Engineer: The target is an RNA-binding S4 domain-containing protein from Sphingomonadales: MRLDRFLWFARLVKTRSAAQALAEGGLLRIDGRRIERAHCPVRPGVVVAFPRHGRVLVLRVLALPRRRGPPAEAAESYQLLEPAPPVPVDGAGQPA

The starting nanobody, numbered sequentially, is: EVQLLESGGGEVQPGGSLRLSCAASGFNFARTRMSWYRQAPGKQREWVSTILASGRATYAESVKGRFTISRDNAKNTLYLQMSSLRAEDTAVYYCAKDHDVKGDGDYIEPGPEYWGQGTLVTVKP

Backbone model:
Amino acid sequence: MRLDRFLWFARLVKTRSAAQALAEGGLLRIDGRRIERAHCPVRPGVVVAFPRHGRVLVLRVLALPRRRGPPAEAAESYQLLEPAPPVPVDGAGQPA
Amino acid sequence: EVQLLESGGGEVQPGGSLRLSCAASGFNFARTRMSWYRQAPGKQREWVSTILASGRATYAESVKGRFTISRDNAKNTLYLQMSSLRAEDTAVYYCAKDHDVKGDGDYIEPGPEYWGQGTLVTVKP
């Protein structure tokens, strides 16, 4: 599934053009690799990281949504992961 | 009180199969997203698989095609069928309950909400 479409369908952005801008902006990473193309493929299981509102949002893709559905449906598409805290804590068994 | 109890671990030869079970109680299992994680000795805990309430499943690349996650909502039980086992699959396997998703997503905490105690899987060389 295209990265820009995933960002839009999962409600991680508010507009289609914002999805494309985020995917092409060079600040988004998939499994640690910088992404600069909106059509980059996204598969379930990958970890996506990008800046949002002054923080880094880190998530695992759990499903590829087939539409931009209600917020609760969209939230099932991913699991939030622990963002890097300002002061490292002991990695207490949380997934990366 | 949420309880998650894994079972089915043991020793197996390479190429062998095991089925793990996780007995769940204390929450609405049928409406809850569930996961398996594993932790090999000296390594960090890693995600293995997730099954949505709908039954849609997602797998880590390292286990795709070899492992199958499933659920039995009548028995409140999560399963992991492991096949074609390899030495690198040796780990303690954990059942995990994800956080509930609220309305407009006002608050979603990172990571699973509850963990089981784990069941050891050893794939002999």

Analyst: All structures and binding effects here come from computed models, not measurements.

Engineer: Can you tell me whether the binder swaps I108→F and G111→I damage the interface?

Analyst: Yes, binding likely suffers badly. In CDR3, I108 rests against target L80, and G111 forms a backbone hydrogen bond with it. The new design has no reliable pose. Added bulk may crowd that spot, but either swap could be responsible.

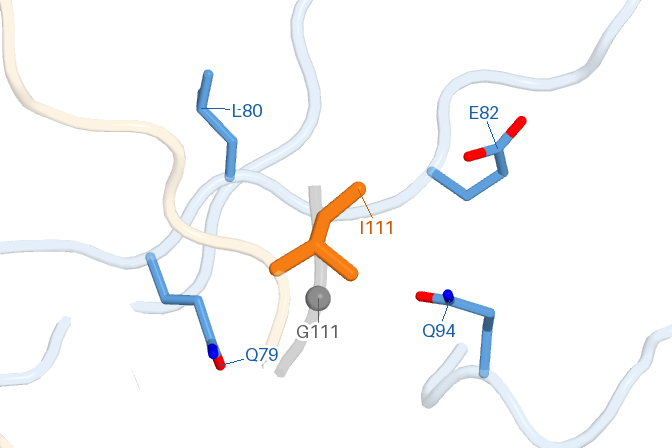
G111→I overlaid on the earlier pose near target Q79 and L80, with the old residue gray, the new orange and the target blue. The close-ups each come from a single predicted structure, whose polar contacts are dashed; the discussion ignores those that don't recur across predictions.

Engineer: Do R33→S and P112→I improve or worsen binding?

Analyst: They greatly worsen predicted binding. R33 in CDR1 lies against target L62 and hydrogen-bonds to the backbone of E76 and Y78, while binder P112 only grazes target Q79. No convincing pose emerges, perhaps because serine lacks arginine's reach.

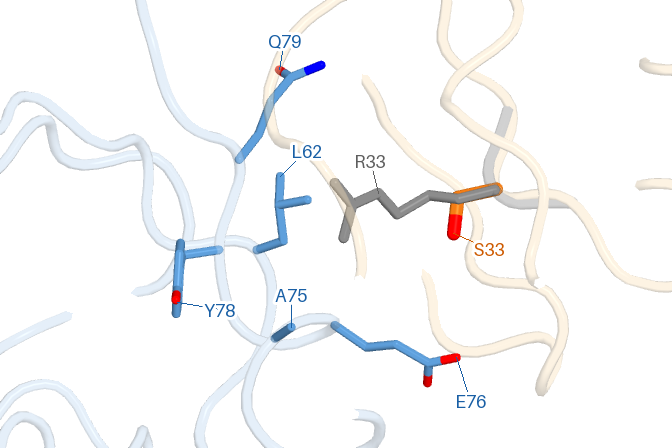
R33→S overlaid near target L62, E76 and Y78.

Engineer: Does G105→P make this a better binder?

Analyst: Yes, in the prediction, and it becomes the running best. Glycine has no lasting contact, whereas proline brushes target R11, R52 and Y78. Binder D106 also gains a hydrogen bond to target H53. Proline restricts the backbone, so it may steady CDR3 in a useful shape.

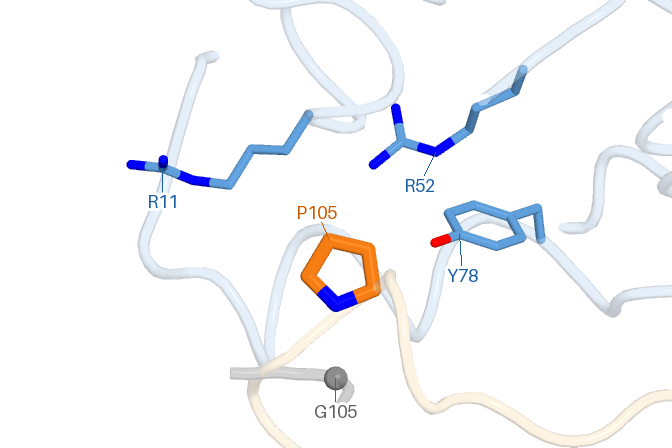
G105→P beside target R11, R52 and Y78.

Engineer: Before I order L52→I with E109→M, do they hurt binding?

Analyst: Yes, predicted binding suffers. L52 in CDR2 sits against target L62, which isoleucine only skims, possibly because it branches closer to the backbone. Binder position 109 grazes target L80 either way, though losing its charge could matter too.

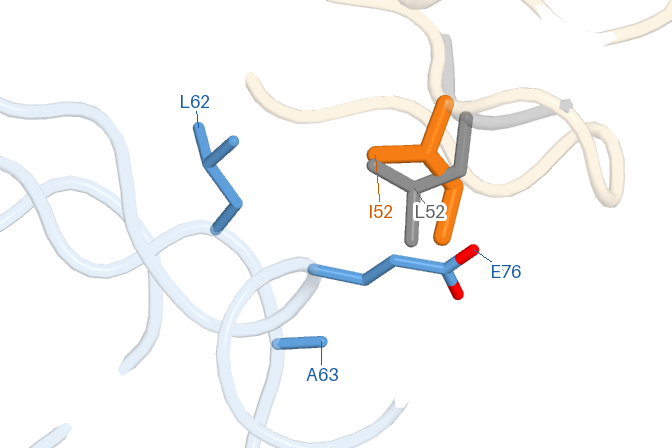
L52→I near target L62, A63 and E76.

Engineer: Is it true that G111→S would leave binding unaffected?

Analyst: No, predicted binding drops sharply. Glycine's backbone pairs with target L80, and with serine there is no trustworthy pose. Even a small side chain seems too much, suggesting tight space or a backbone shape that favors glycine.

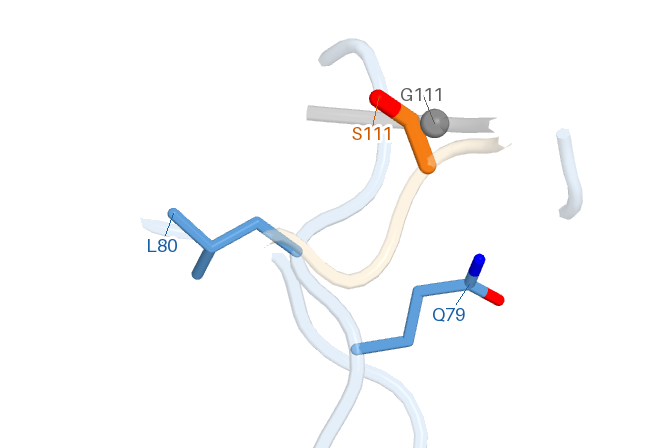
G111→S overlaid near target Q79 and L80.

Engineer: True or false: A53→S with I108→T strengthens binding.

Analyst: True, modelled binding improves, and both join the running best. Serine adds a light touch on target E76, while the smaller threonine keeps target L80 but gives up Y78. Binder V101 now meets target A72, and binder P105 meets L80. CDR3 may settle more snugly, though neither swap can take sole credit.

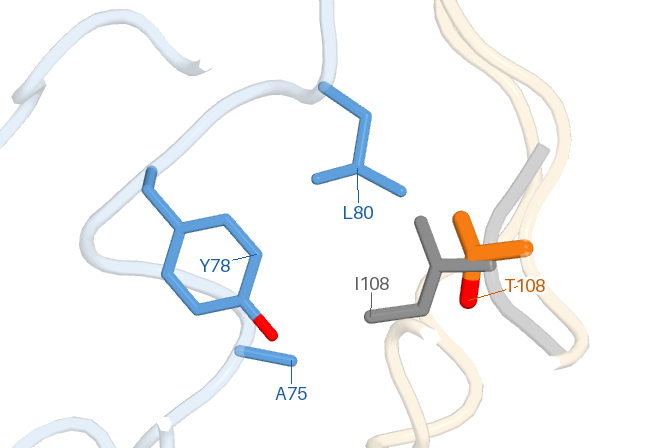
I108→T beside target A75, Y78 and L80.

Engineer: Would P105→G with G111→P damage the interface?

Analyst: Yes, binding likely suffers severely. Binder position 105 loses target L12 and L80. P111 leans on L80, but the backbone hydrogen bond disappears, possibly because proline lacks an amide hydrogen. The binder also shifts, and its E61 loses a salt bridge to target R43.

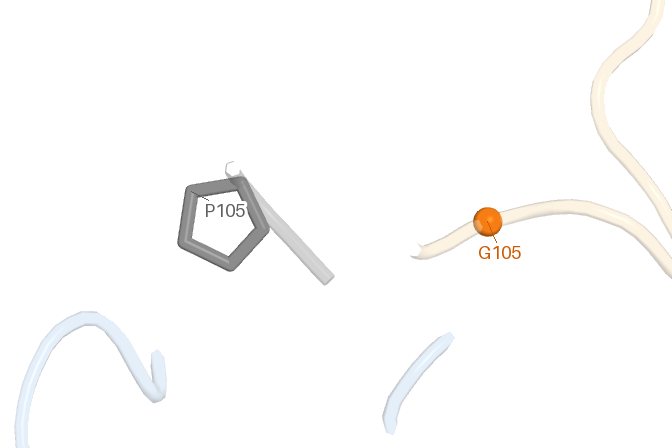
P105→G, with the old binder overlaid on the new pose and no target residue near enough to draw.

Engineer: Do D98→I and E113→I improve or worsen binding?

Analyst: They improve predicted binding, and both enter the running best. Binder position 98 trades a hydrogen bond to target Q79 for packing against it, and I113 now grazes Q79. Binder W47 gains target P44 and L62, although other contacts go, including G111's backbone bond. Nonpolar side chains may suit this patch because acids are costly to bury.

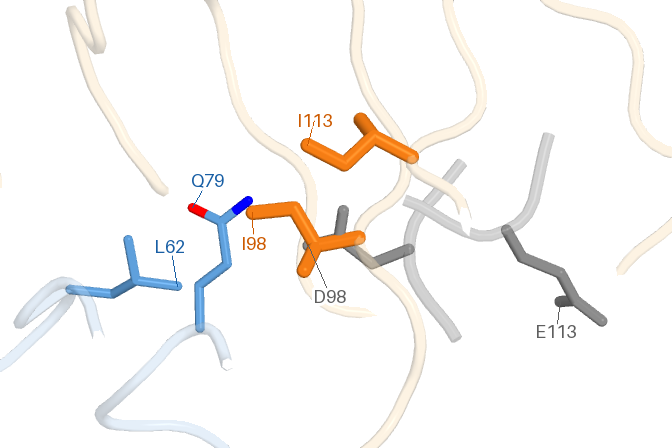
D98→I and E113→I with target L62 and Q79.

Engineer: Do T58→V and G111→A make a better binder?

Analyst: No, a worse one is predicted. T58 in CDR2 hydrogen-bonds to the backbone of target L62. Valine, similar in size but without a hydroxyl, loses that bond and contact with target A63. Binder position 111 has no stable contact either way, but alanine could still strain the loop.

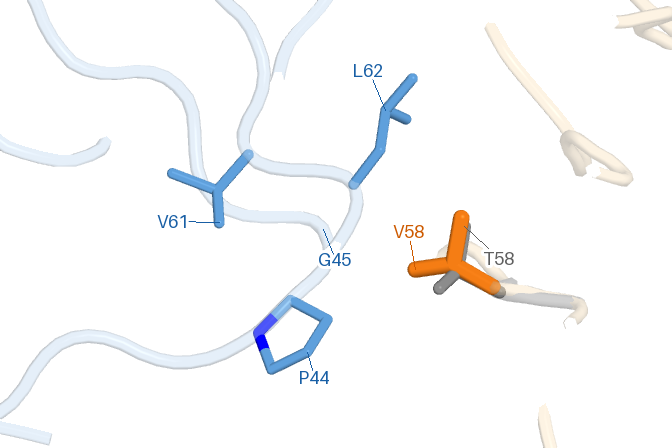
T58→V near target P44 and L62, with the old binder overlaid on the new pose.

Engineer: Before D106→Y and I113→L go on the order sheet, do they hurt?

Analyst: Yes, binding is expected to weaken. Tyrosine stays against target R52 and H53 but loses aspartate's salt bridge to the first and hydrogen bond to the second. Binder E109 also loses its salt bridge to target R55. Binder position 113 still skims target Q79, so the missing charge seems the likelier cause.

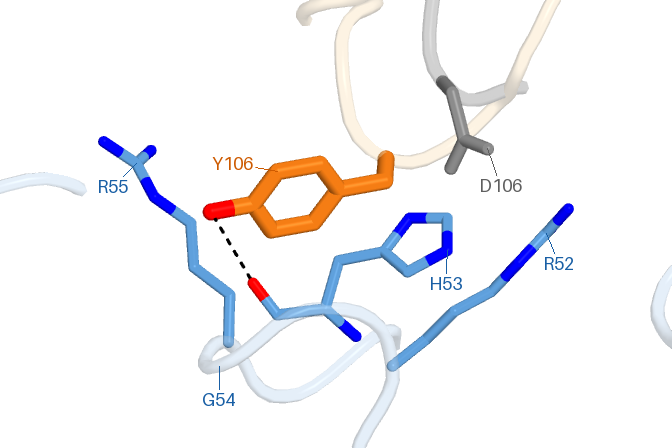
D106→Y beside target R52, H53 and R55.

Engineer: Would R33→H with R56→Y leave binding unaffected?

Analyst: No, computed binding falls steeply, with no dependable pose. Binder R33 hydrogen-bonds to the target backbone at A75, E76 and Y78, and binder R56 does so at L64. The rings probably cannot reproduce those long, flexible donors.

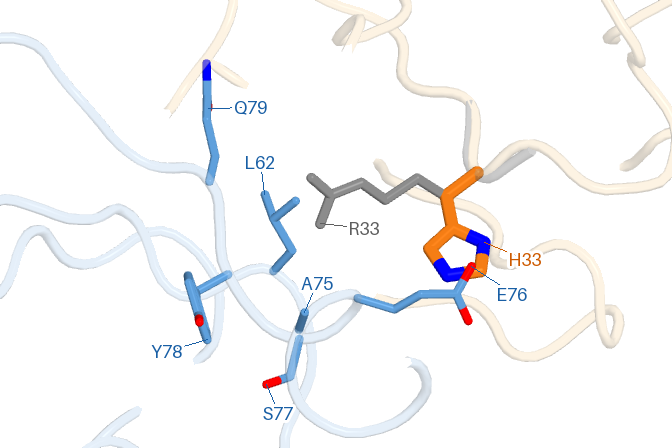
R33→H overlaid near target A75, E76 and Y78.

Engineer: True or false: R56→L with P110→Y strengthens binding.

Analyst: False; predicted binding weakens. Leucine gives up the bond to target L64 and merely brushes A63. Tyrosine keeps target L80, L81 and E82 and adds P83, but binder E109's salt bridge goes. The extra packing apparently fails to repay the lost polar contacts.

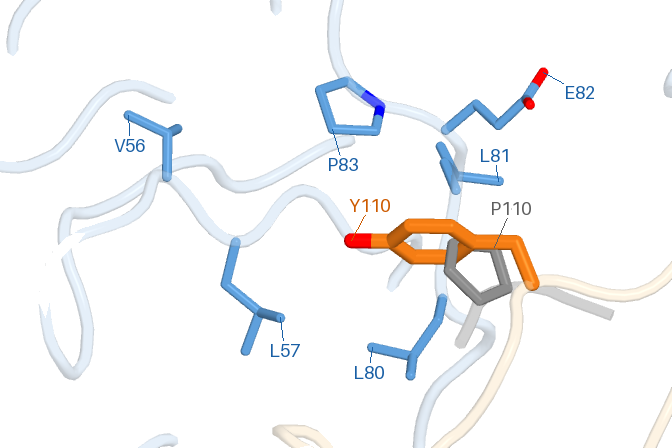
P110→Y beside target L80, L81, E82 and P83.

Engineer: Can you tell me whether L52→N damages the interface?

Analyst: Yes, binding likely suffers greatly. In the running best, leucine nestles against target A63 and E76, while the asparagine design has no credible pose. Its polar amide may be a poor substitute for leucine's greasy surface.

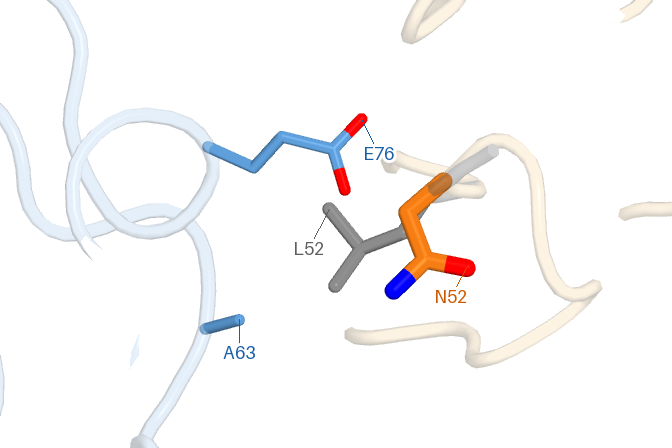
L52→N overlaid near target A63 and E76.

Engineer: Do T50→M and I98→N improve or worsen binding?

Analyst: They worsen it in the model. Methionine reaches beyond target L62 to Q79, and asparagine hydrogen-bonds to Q79. The binder repositions and gains polar contacts, but its R33 loses target L62 and E76. That disruption may outweigh the gains.

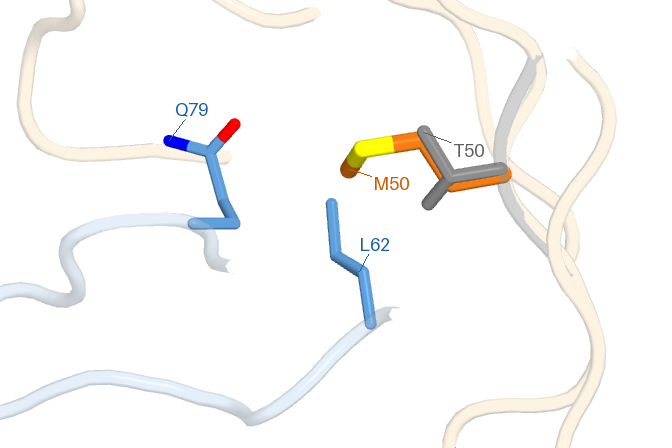
T50→M near target L62 and Q79, with the old binder overlaid on the new pose.

Engineer: Does R33→H with G103→L make a better binder?

Analyst: No, a far worse one is predicted, with no reliable placement. Binder G103 has no lasting contact to lose, so suspicion falls on replacing R33 and its backbone bonds, although leucine might also distort CDR3.

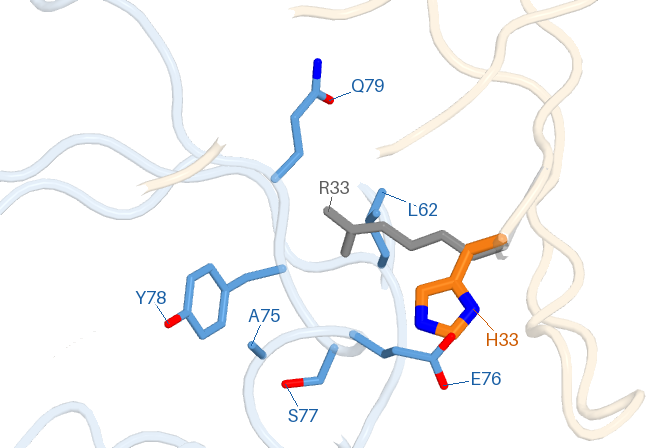
R33→H overlaid near target L62, E76 and Y78.

Engineer: Before I order R33→I with A57→T, do they hurt binding?

Analyst: Yes, predicted binding suffers heavily. Isoleucine still touches target L62 and E76 but cannot make arginine's hydrogen bonds, suggesting packing alone is insufficient. Binder Y37 also switches from target Q79 to R60. Binder position 57 has no settled contact before or after.

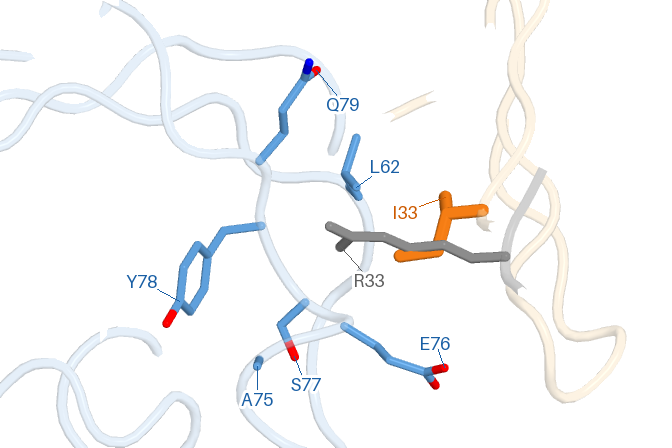
R33→I beside target L62, E76 and Y78.

Engineer: Is it true that R33→W with P105→E would leave binding unaffected?

Analyst: No, expected binding plunges, and the pose is uncertain. Tryptophan probably cannot match arginine's bonds to the target backbone, while glutamate replaces the rigid proline resting on target L80. Either could contribute.

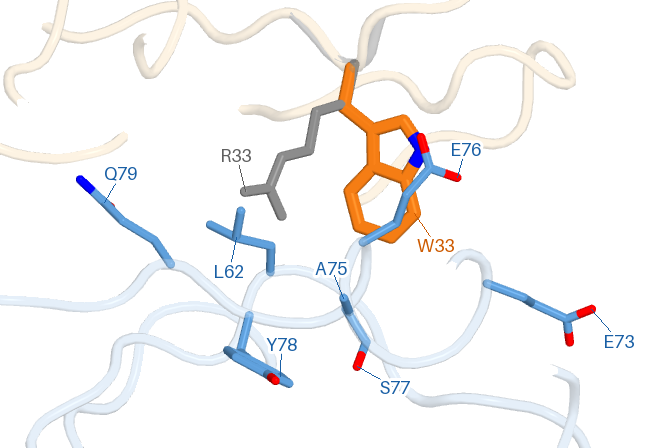
R33→W overlaid near target L62, A75, E76 and Y78.

Engineer: True or false: P110→S strengthens binding.

Analyst: False; modelled binding weakens. Serine keeps target L80 and L81 but loses E82, and binder E109 loses its salt bridge to target R55. Proline's ring may both supply contact and orient its neighbor.

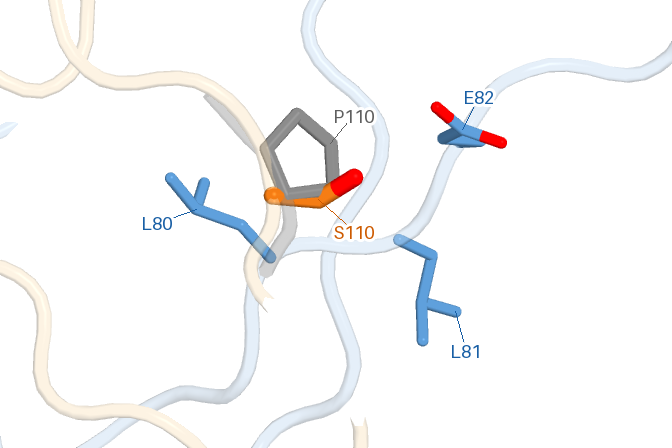
P110→S beside target L80, L81 and E82.

Engineer: Which design is best overall?

Analyst: The one carrying A53→S, D98→I, G105→P, I108→T and E113→I. It is predicted to bind far better than the start, with moderate confidence in its interface: EVQLLESGGGEVQPGGSLRLSCAASGFNFARTRMSWYRQAPGKQREWVSTILSSGRATYAESVKGRFTISRDNAKNTLYLQMSSLRAEDTAVYYCAKIHDVKGDPDYTEPGPIYWGQGTLVTVKP

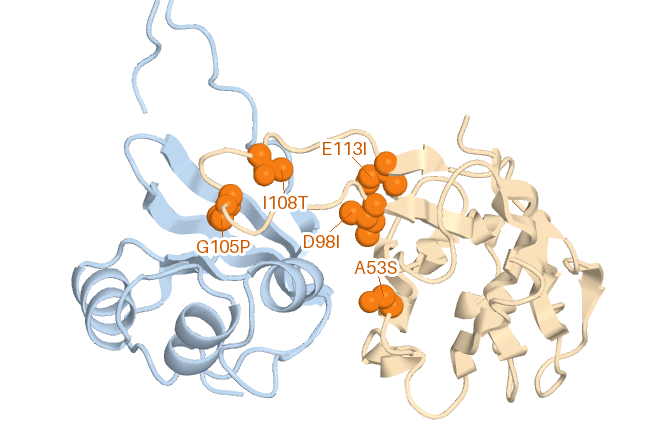
The final complex, with the target pale blue, the binder pale orange and the changed side chains as orange spheres.

Engineer: What does this target want from a binder?

Analyst: The predictions favor arginine at binder position 33, bonding to the target backbone at A75, E76 and Y78, though it is never swapped alone. Around target L62 to L64, they favor packing from binder W47, T50 and L52, plus hydrogen bonds from R56 and T58. Along target Q79 to E82, they favor binder Y37's hydrogen bond, nonpolar I98, compact T108 and prolines at 105 and 110. Binder acids complement target arginines: E61 with R43, D104 and D106 with R52, and E109 with R55.

Single swaps argue against asparagine at binder position 52 and serine at 110 or 111, and every design replacing G111 fares worse. Paired swaps suggest, less directly, keeping D106's charge and avoiding trades of backbone hydrogen bonding at 33, 56 or 58 for packing alone.